Changing a nanobody against a DNA polymerase beta-like domain

The target is a DNA polymerase beta-like N-terminal domain-containing protein from Chloroflexota, possibly shown as a single domain.

Target sequence: MSNEEISSIFRELADLLIQKKENWFKIRSYRKVADEIDKLPVDLSVLSNENRLREIPGVGDAIEKKIKEILTTGKLQLIERLKSEIEEELIEKPR

Starting nanobody, numbered sequentially along the chain: QVQLVETGGGLVQAGGSLRLSCAASGNISSNTIFGWYRQAPGKQRELVAAIKSTGGALYADSVQGRFTISRDNAKNAVYLQMNSLTPEDTAVYFCNAQDDPPDEFSSRYNYWGQGTQVTVSS

Modelled complex:
Amino acid sequence: MSNEEISSIFRELADLLIQKKENWFKIRSYRKVADEIDKLPVDLSVLSNENRLREIPGVGDAIEKKIKEILTTGKLQLIERLKSEIEEELIEKPR
Amino acid sequence: QVQLVETGGGLVQAGGSLRLSCAASGNISSNTIFGWYRQAPGKQRELVAAIKSTGGALYADSVQGRFTISRDNAKNAVYLQMNSLTPEDTAVYFCNAQDDPPDEFSSRYNYWGQGTQVTVSS
Repeated sequence: MSNEEISSIFRELADLLIQKKENWFKIRSYRKVADEIDKLPVDLSVLSNENRLREIPGVGDAIEKKIKEILTTGKLQLIERLKSEIEEELIEKPR
Repeated sequence: QVQLVETGGGLVQAGGSLRLSCAASGNISSNTIFGWYRQAPGKQRELVAAIKSTGGALYADSVQGRFTISRDNAKNAVYLQMNSLTPEDTAVYFCNAQDDPPDEFSSRYNYWGQGTQVTVSS
């Protein structure tokens, strides 16, 4: 999975959090991580295998777990949950 | 349960300054984020500034450089210093308190004050 594909997942997460009106610190954190991933000279899988994900600016415990989930499963369950919650809100607000 | 009470609103001339205060009481977690939001008539409530328990702050572009958020953890108080006010800053200003859980969890609480009116005359 390319770094660009992974950074796009974090940008999608930030966009979903905006729709959910989550706190702006989380939204900014995910955007920063996506920007830093795009700058990396090496694949995230290499950094993960070397236990060096925390060296990326903006990557702490929670974001490290998310990167590892994406690398192992190809997706992020949090995104699927947020999409489902947004879809449920649209169904409950008929025109 | 958390209560938020805003004070310091009022009428001010363009170019002037105001300082808003918010007193928070109740069971406030150590990782609470405080914020100031505003709502002008006919508009949606918008973020003005927010501050983490660790002191990191975030501002809306429209107020950057003019407004300063601060907090006093010992008093459970949060402040908004507003300088160089324009009529476009006229709104009801709301204090907000939110939790900041680990990313795996959604925020569990989101408390609002009753608001304080700020009116900037030309």

All structures and effects here are computed predictions, and real binding may differ.

Trial 1. In the starting binder, Gly56 in CDR2 grazes target Phe25, and Ser106 in CDR3 hydrogen bonds to target Arg81. Does G56K/S106T favour or disfavour binding?

Prediction: It favours binding, and this design becomes the parent for further changes. Lys56 rests against Phe25, while Thr106 gives up the Arg81 bond and only brushes target Lys20, Glu22 and Glu85. Binder Tyr59 and Gln98 gain hydrogen bonds to target Arg28 and Lys21. Covering an aromatic ring with lysine's long carbon chain may help, though neither change is tested alone.

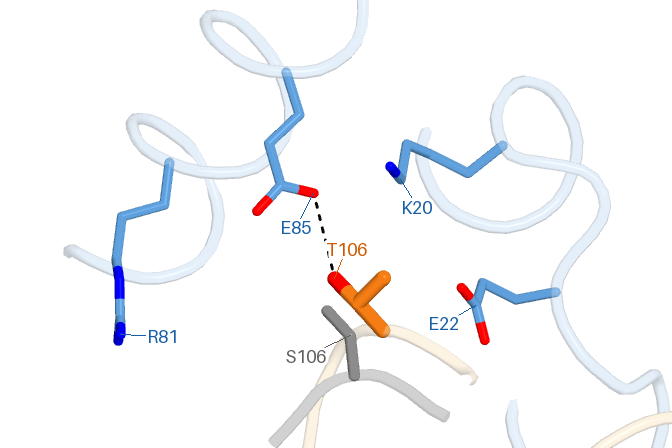
S106T near target Lys20, Glu22, Arg81 and Glu85, with the old side chain gray, the new one orange and target residues blue. Here and below, any dashes link polar atoms that lie close in one sampled model; only those that persist from model to model count as bonds in the text.

Trial 2. In the binder's CDR3, Pro102 has no steady target contact, and Phe105 lightly touches target Glu22, Lys26 and Arg81. Is P102L/F105L likely to strengthen binding?

Prediction: No, it probably weakens it, and the parent stays. The variant cannot be placed reliably on the target. Proline restricts the backbone, so losing it might loosen the loop.

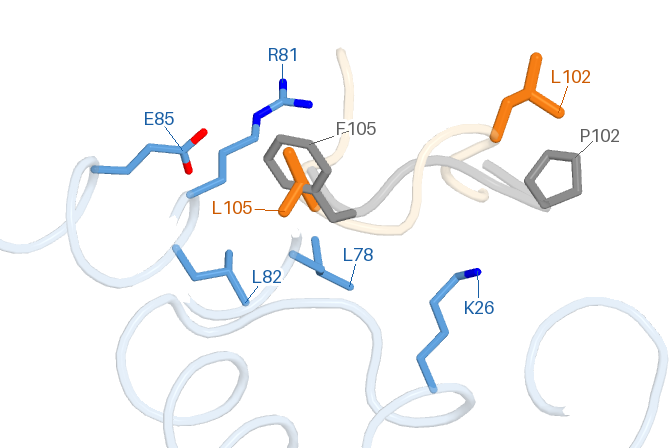
P102L/F105L with target Lys26, Leu78, Arg81, Leu82 and Glu85.

Trial 3. Binder Leu58 in CDR2 sits against target Trp24, Phe25 and Arg28, while Asp103 in CDR3 grazes target Ala62. What does L58F/D103Q do to affinity?

Prediction: It lowers it, so neither change is kept. The binding position becomes uncertain. A rigid ring may fit poorly where leucine nestles, although removing aspartate's charge could also matter.

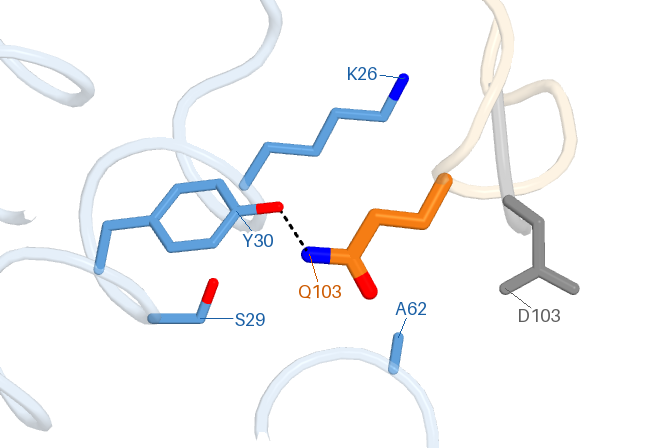
D103Q with target Lys26, Ser29, Tyr30 and Ala62.

Trial 4. Binder Lys56 lies against target Phe25, and the backbone of Pro101 in CDR3 hydrogen bonds to target Lys26. Does the binder bind better with K56F/P101E?

Prediction: Yes, better, and this becomes the parent. The binder shifts, with Phe56 covering target Phe25, Ser29, Lys32 and Gly58, and Glu101 just reaching target Ala62, Lys65 and Lys66. Binder Lys52 gains a hydrogen bond to the Gly58 backbone, and framework Leu47 and Ala60 make new contacts with target Trp24, while packing against target Asn23 is reduced. A broad ring plausibly covers this patch better than lysine or glycine, and an acid suits the nearby lysines. Either change could be responsible.

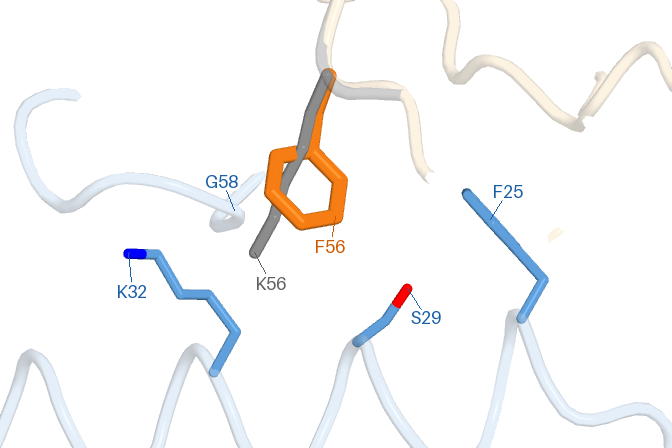
K56F with target Phe25, Ser29, Lys32 and Gly58, the old binder laid onto the new pose.

Trial 5. Binder Asn31 in CDR1 rests against target Asp61, and Gln98 in CDR3 brushes target Asn23 and Lys26. Does N31D/Q98R favour or disfavour binding?

Prediction: It strongly disfavours binding, and the parent stands. Asp31 puts a negative charge beside Asp61, a likely source of repulsion. Arg98 only grazes Asn23, and binder Phe56 comes off target Phe25.

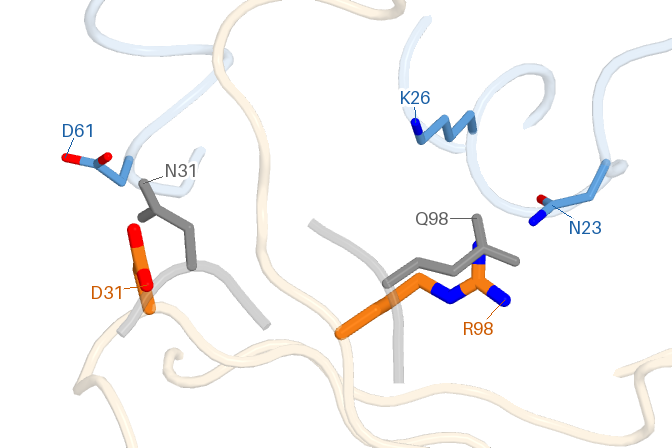
N31D/Q98R with target Asn23, Lys26 and Asp61.

Trial 6. Binder Leu58 contacts target Trp24, Phe25 and Arg28, and Gln98 lightly touches target Asn23 and Lys26. Is L58A/Q98R likely to strengthen binding?

Prediction: No, it probably weakens it, and both changes are dropped. Ala58 keeps Phe25 and Arg28 but no longer reaches Trp24, while Arg98 finds no steady partner. Binder Lys52 and Phe56 both lose target Gly58. Alanine may be too small to fill leucine's space.

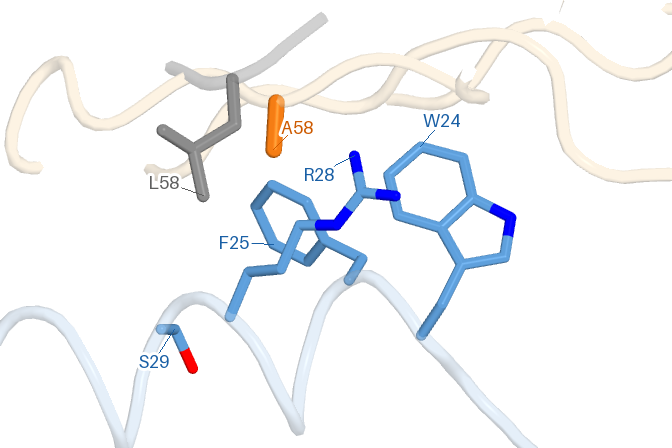
L58A with target Trp24, Phe25, Arg28 and Ser29.

Trial 7. Neither Pro102 nor Phe105 in the parent's CDR3 touches the target steadily. What does P102N/F105L do to affinity?

Prediction: It lowers it greatly, so the parent stays. Leu105 reaches target Leu17, Asn102 makes no lasting contact, and binder Lys52 loses its bond to target Gly58. As in trial 2, removing proline may disturb the loop, but the leucine change accompanies it both times.

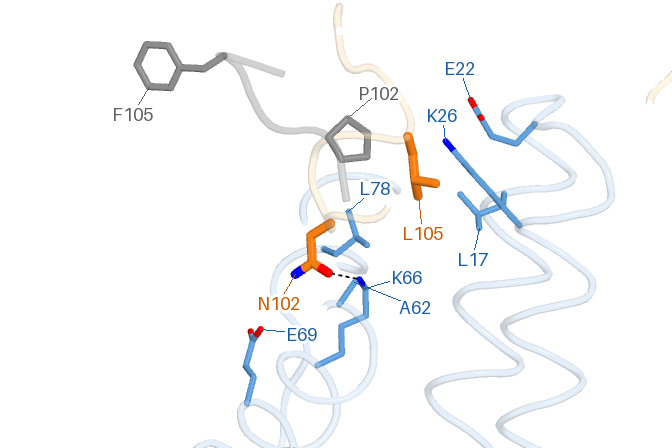
P102N/F105L with target residues including Leu17, Lys26 and Leu78, the old binder laid onto the new pose.

Trial 8. Binder Gln98 skims target Asn23 and Lys26, while Thr106 has no steady contact. Does the binder bind better with Q98R/T106S?

Prediction: No, much worse, and the parent is retained. No dependable binding arrangement emerges. Arginine near Lys26 could be repelled, though the return to serine is not tested separately.

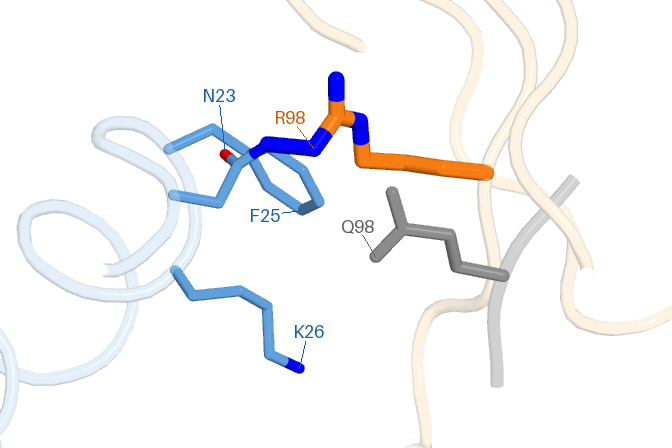
Q98R with target Asn23, Phe25 and Lys26.

Trial 9. In CDR2, binder Lys52 lies against target Phe25 and hydrogen bonds to the target Gly58 backbone, while Leu58 meets target Trp24, Phe25 and Arg28. Does K52W/L58Y favour or disfavour binding?

Prediction: It strongly disfavours binding, and neither change is kept. The variant has no reliable placement. Two large rings may crowd Phe25, and tryptophan lacks lysine's flexible reach toward the Gly58 backbone.

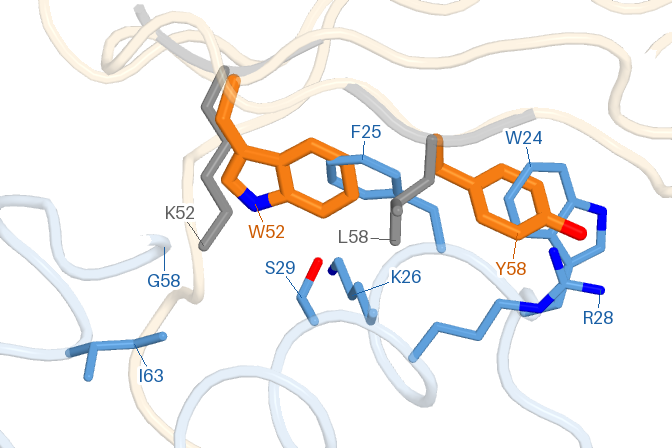
K52W/L58Y with target residues including Trp24, Phe25, Arg28 and Gly58, the variant laid onto the parent's pose.

Trial 10. Binder Asn31 contacts target Asp61, and Ala57 in CDR2 grazes target Phe25. Is N31E/A57P likely to strengthen binding?

Prediction: No, it probably weakens it greatly, and the parent stays. The complex is too uncertain to read contacts from. Glutamate could repel Asp61, as aspartate may in trial 5, and proline could distort the backbone between binder Phe56 and Leu58.

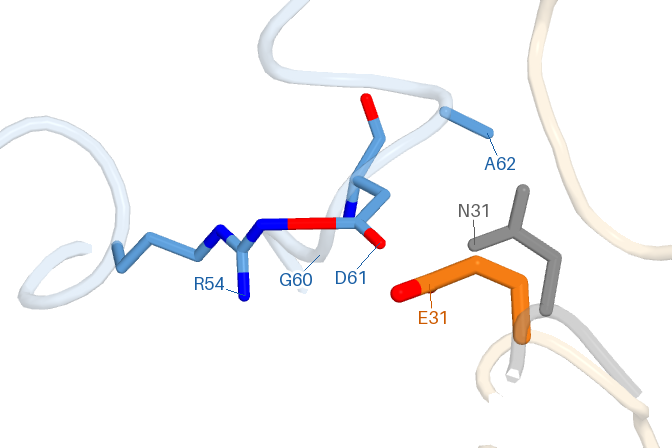
N31E with target Arg54, Gly60, Asp61 and Ala62, the variant laid onto the parent's pose.

Trial 11. Binder Tyr59 in CDR2 hydrogen bonds through its backbone to target Arg28, and Asp99 in CDR3 brushes target Lys26. What does Y59H/D99N do to affinity?

Prediction: It lowers it sharply, so both changes are discarded. The binder finds no convincing position. Neutralising Asp99 may remove an attraction to Lys26, while the contacts say little about histidine's effect.

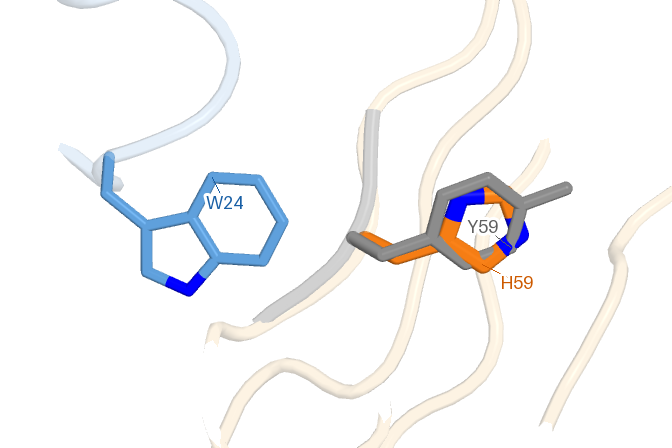
Y59H with target Trp24, the variant laid onto the parent's pose.

Trial 12. Binder Tyr59 makes its backbone bond to target Arg28, and Phe105 has no steady contact. Does the binder bind better with Y59E/F105L?

Prediction: Yes, better, and this becomes the parent. Glu59 only grazes target Trp24 and Arg28, and Leu105 makes no steady contact. The gains lie elsewhere: binder Ile33 settles against target Lys26, the binder Asp99 backbone hydrogen bonds to that lysine, and binder Gln98 bonds to target Asn23. An acid near Arg28 may help, but the effect looks indirect. Since Leu105 is tolerated here, suspicion in trials 2 and 7 falls more on losing Pro102.

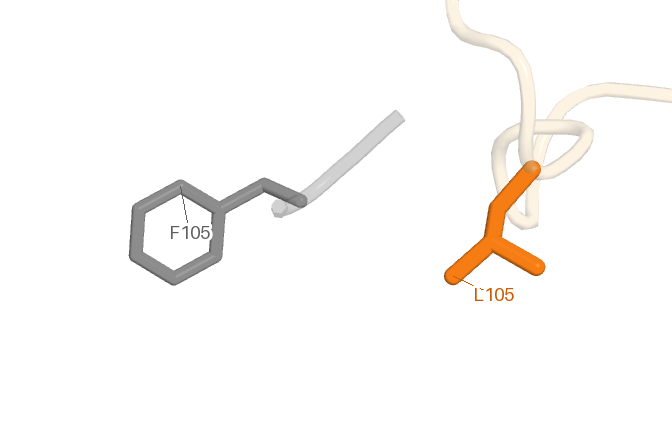
F105L, with no target residue close enough to draw and the old binder laid onto the new pose.

Trial 13. In CDR2, binder Thr54 brushes target Val59 and Gly60, and Glu59 brushes target Trp24 and Arg28. Does T54M/E59R favour or disfavour binding?

Prediction: It strongly disfavours binding, and the parent stands. Met54 just reaches target Arg54 and Gly60, and Arg59 restores the backbone bond to Arg28. However, binder Glu101 loses its backbone bond to target Lys26, and binder Pro102 leaves target Leu17 and Tyr30, which it contacts in this parent. Reversing the charge near Arg28 may unsettle the fit, though methionine could contribute.

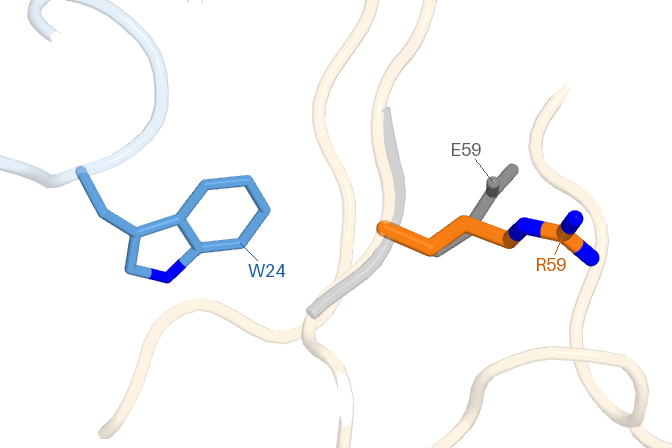
E59R with target Trp24.

Trial 14. Binder Gln98 now hydrogen bonds to target Asn23 and Lys26, while Arg108 in CDR3 has no steady contact. Is Q98R/R108E likely to strengthen binding?

Prediction: No, it probably weakens it greatly, and the parent stays. Arg98 loses both bonds, and Glu108 finds no partner. Binder Ile33 and Asp99 also lose their hold on Lys26. Every pairing with Q98R fares worse, which suggests that a long, positive side chain is unsuitable beside this lysine.

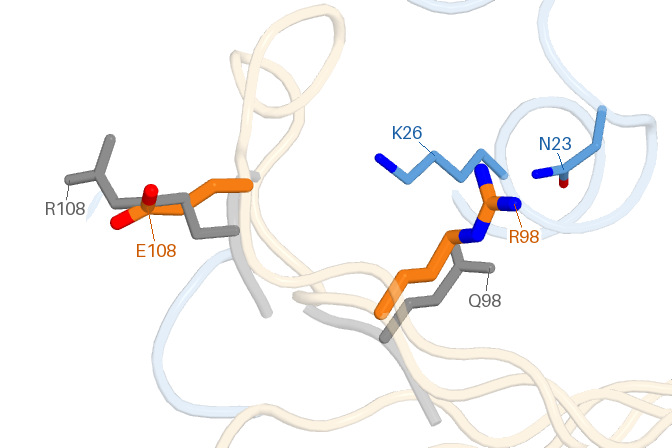
Q98R/R108E with target Asn23 and Lys26.

Trial 15. Binder Leu58 rests against target Trp24, Phe25 and Arg28, and Pro102 against target Leu17, Tyr30 and Leu78. What does L58A/P102N do to affinity?

Prediction: It lowers it, and neither change is kept. Ala58 retains Trp24 and Phe25 but loses Arg28, while Asn102 has no steady contact. Binder Lys52 trades its bond to target Gly58 for one to target Ser29. Reduced nonpolar packing at both sites is a plausible cause.

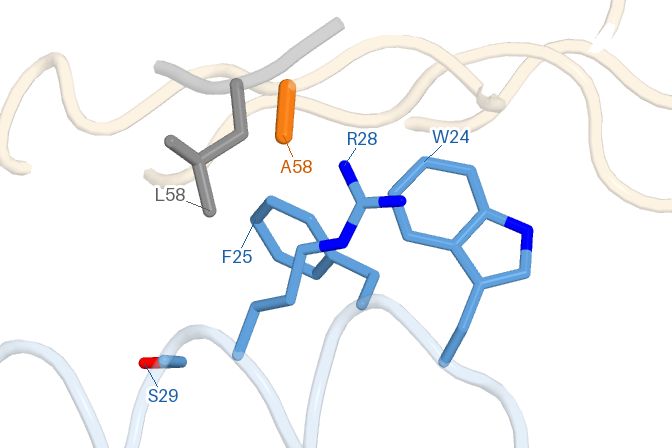
L58A with target Trp24, Phe25, Arg28 and Ser29.

Trial 16. Binder Glu101 forms a salt bridge with target Lys66 and a backbone bond to target Lys26, while Pro102 contacts target Leu17, Tyr30 and Leu78. Does the binder bind better with E101Q/P102A?

Prediction: No, much worse, and the parent is retained. Gln101 only skims target Ala62 and Lys65, and Ala102 loses the hydrophobic patch. Binder Glu104 moves onto Leu17 and Tyr30, apparently a poor substitute for the salt bridge and the proline together.

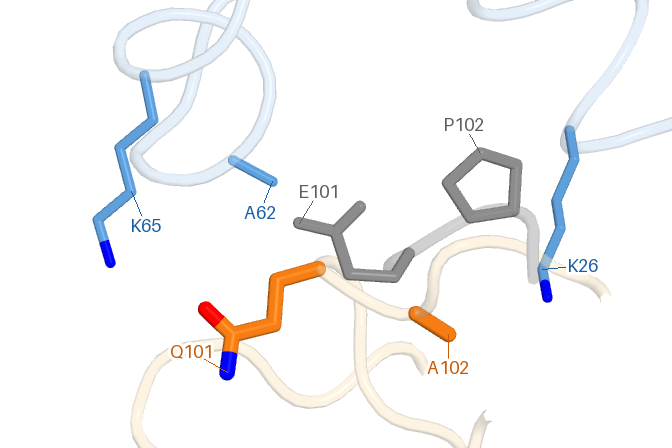
E101Q/P102A with target Lys26, Ala62 and Lys65, the old binder laid onto the new pose.

Trial 17. Binder Ile33 in CDR1 sits against target Phe25 and Lys26, and Leu58 against target Trp24, Phe25 and Arg28. Does I33L/L58R favour or disfavour binding?

Prediction: It strongly disfavours binding, and the parent stays. The variant cannot be positioned with confidence. Arg58 would bring a positive charge into a largely nonpolar contact beside Arg28, and leucine's different branching might fit less well at position 33.

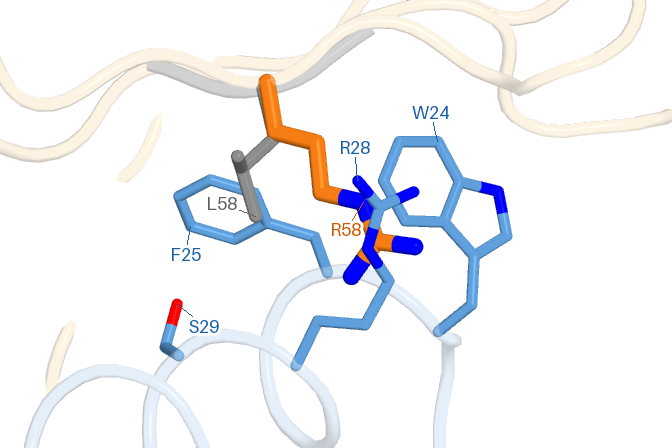
L58R with target Trp24, Phe25, Arg28 and Ser29, the variant laid onto the parent's pose.

The best design overall is that of trial 12, which carries G56F/Y59E/P101E/F105L/S106T relative to the start. It is predicted to bind far better than the starting nanobody, with moderate confidence in the modelled interface.

Final sequence: QVQLVETGGGLVQAGGSLRLSCAASGNISSNTIFGWYRQAPGKQRELVAAIKSTGFALEADSVQGRFTISRDNAKNAVYLQMNSLTPEDTAVYFCNAQDDEPDELTSRYNYWGQGTQVTVSS

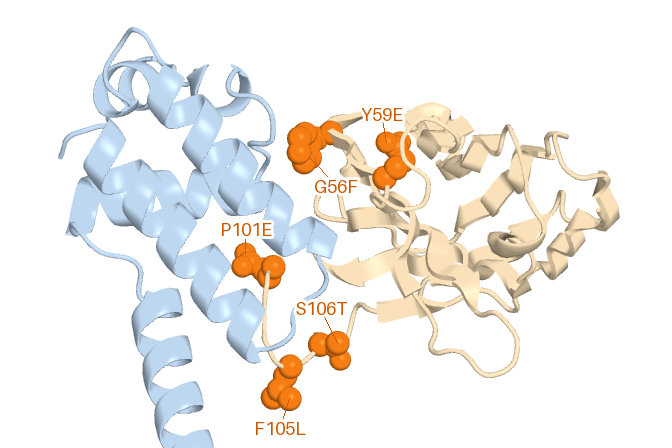
The final complex, with the target pale blue, the binder pale orange and side chains that differ from the start as orange spheres.

The predictions favour a binder that covers target Trp24 and Phe25 with well-fitted, mostly nonpolar side chains. Binder Ile33, Ala50, Lys52, Phe56 and Leu58 surround Phe25, with framework Leu47 and Ala60 against Trp24. An aromatic ring suits position 56, a medium aliphatic side chain suits 58, and lysine at 52 can reach the target Gly58 backbone.

Around the target's basic residues, the predictions favour neutral polar or acidic partners: binder Gln98 and Asp99 at Lys26, Glu101 at Lys66, and Glu59 and framework Asp61 near Arg28. Proline at binder position 102 appears to suit both the loop and the patch formed by target Leu17, Tyr30 and Leu78.

The predictions argue against acids at binder position 31 beside target Asp61, arginine at binder positions 58, 59 or 98, rings or alanine at 58, and replacing Pro102. Because every trial pairs two changes, these preferences remain inferences, best supported where the same position is changed with different partners.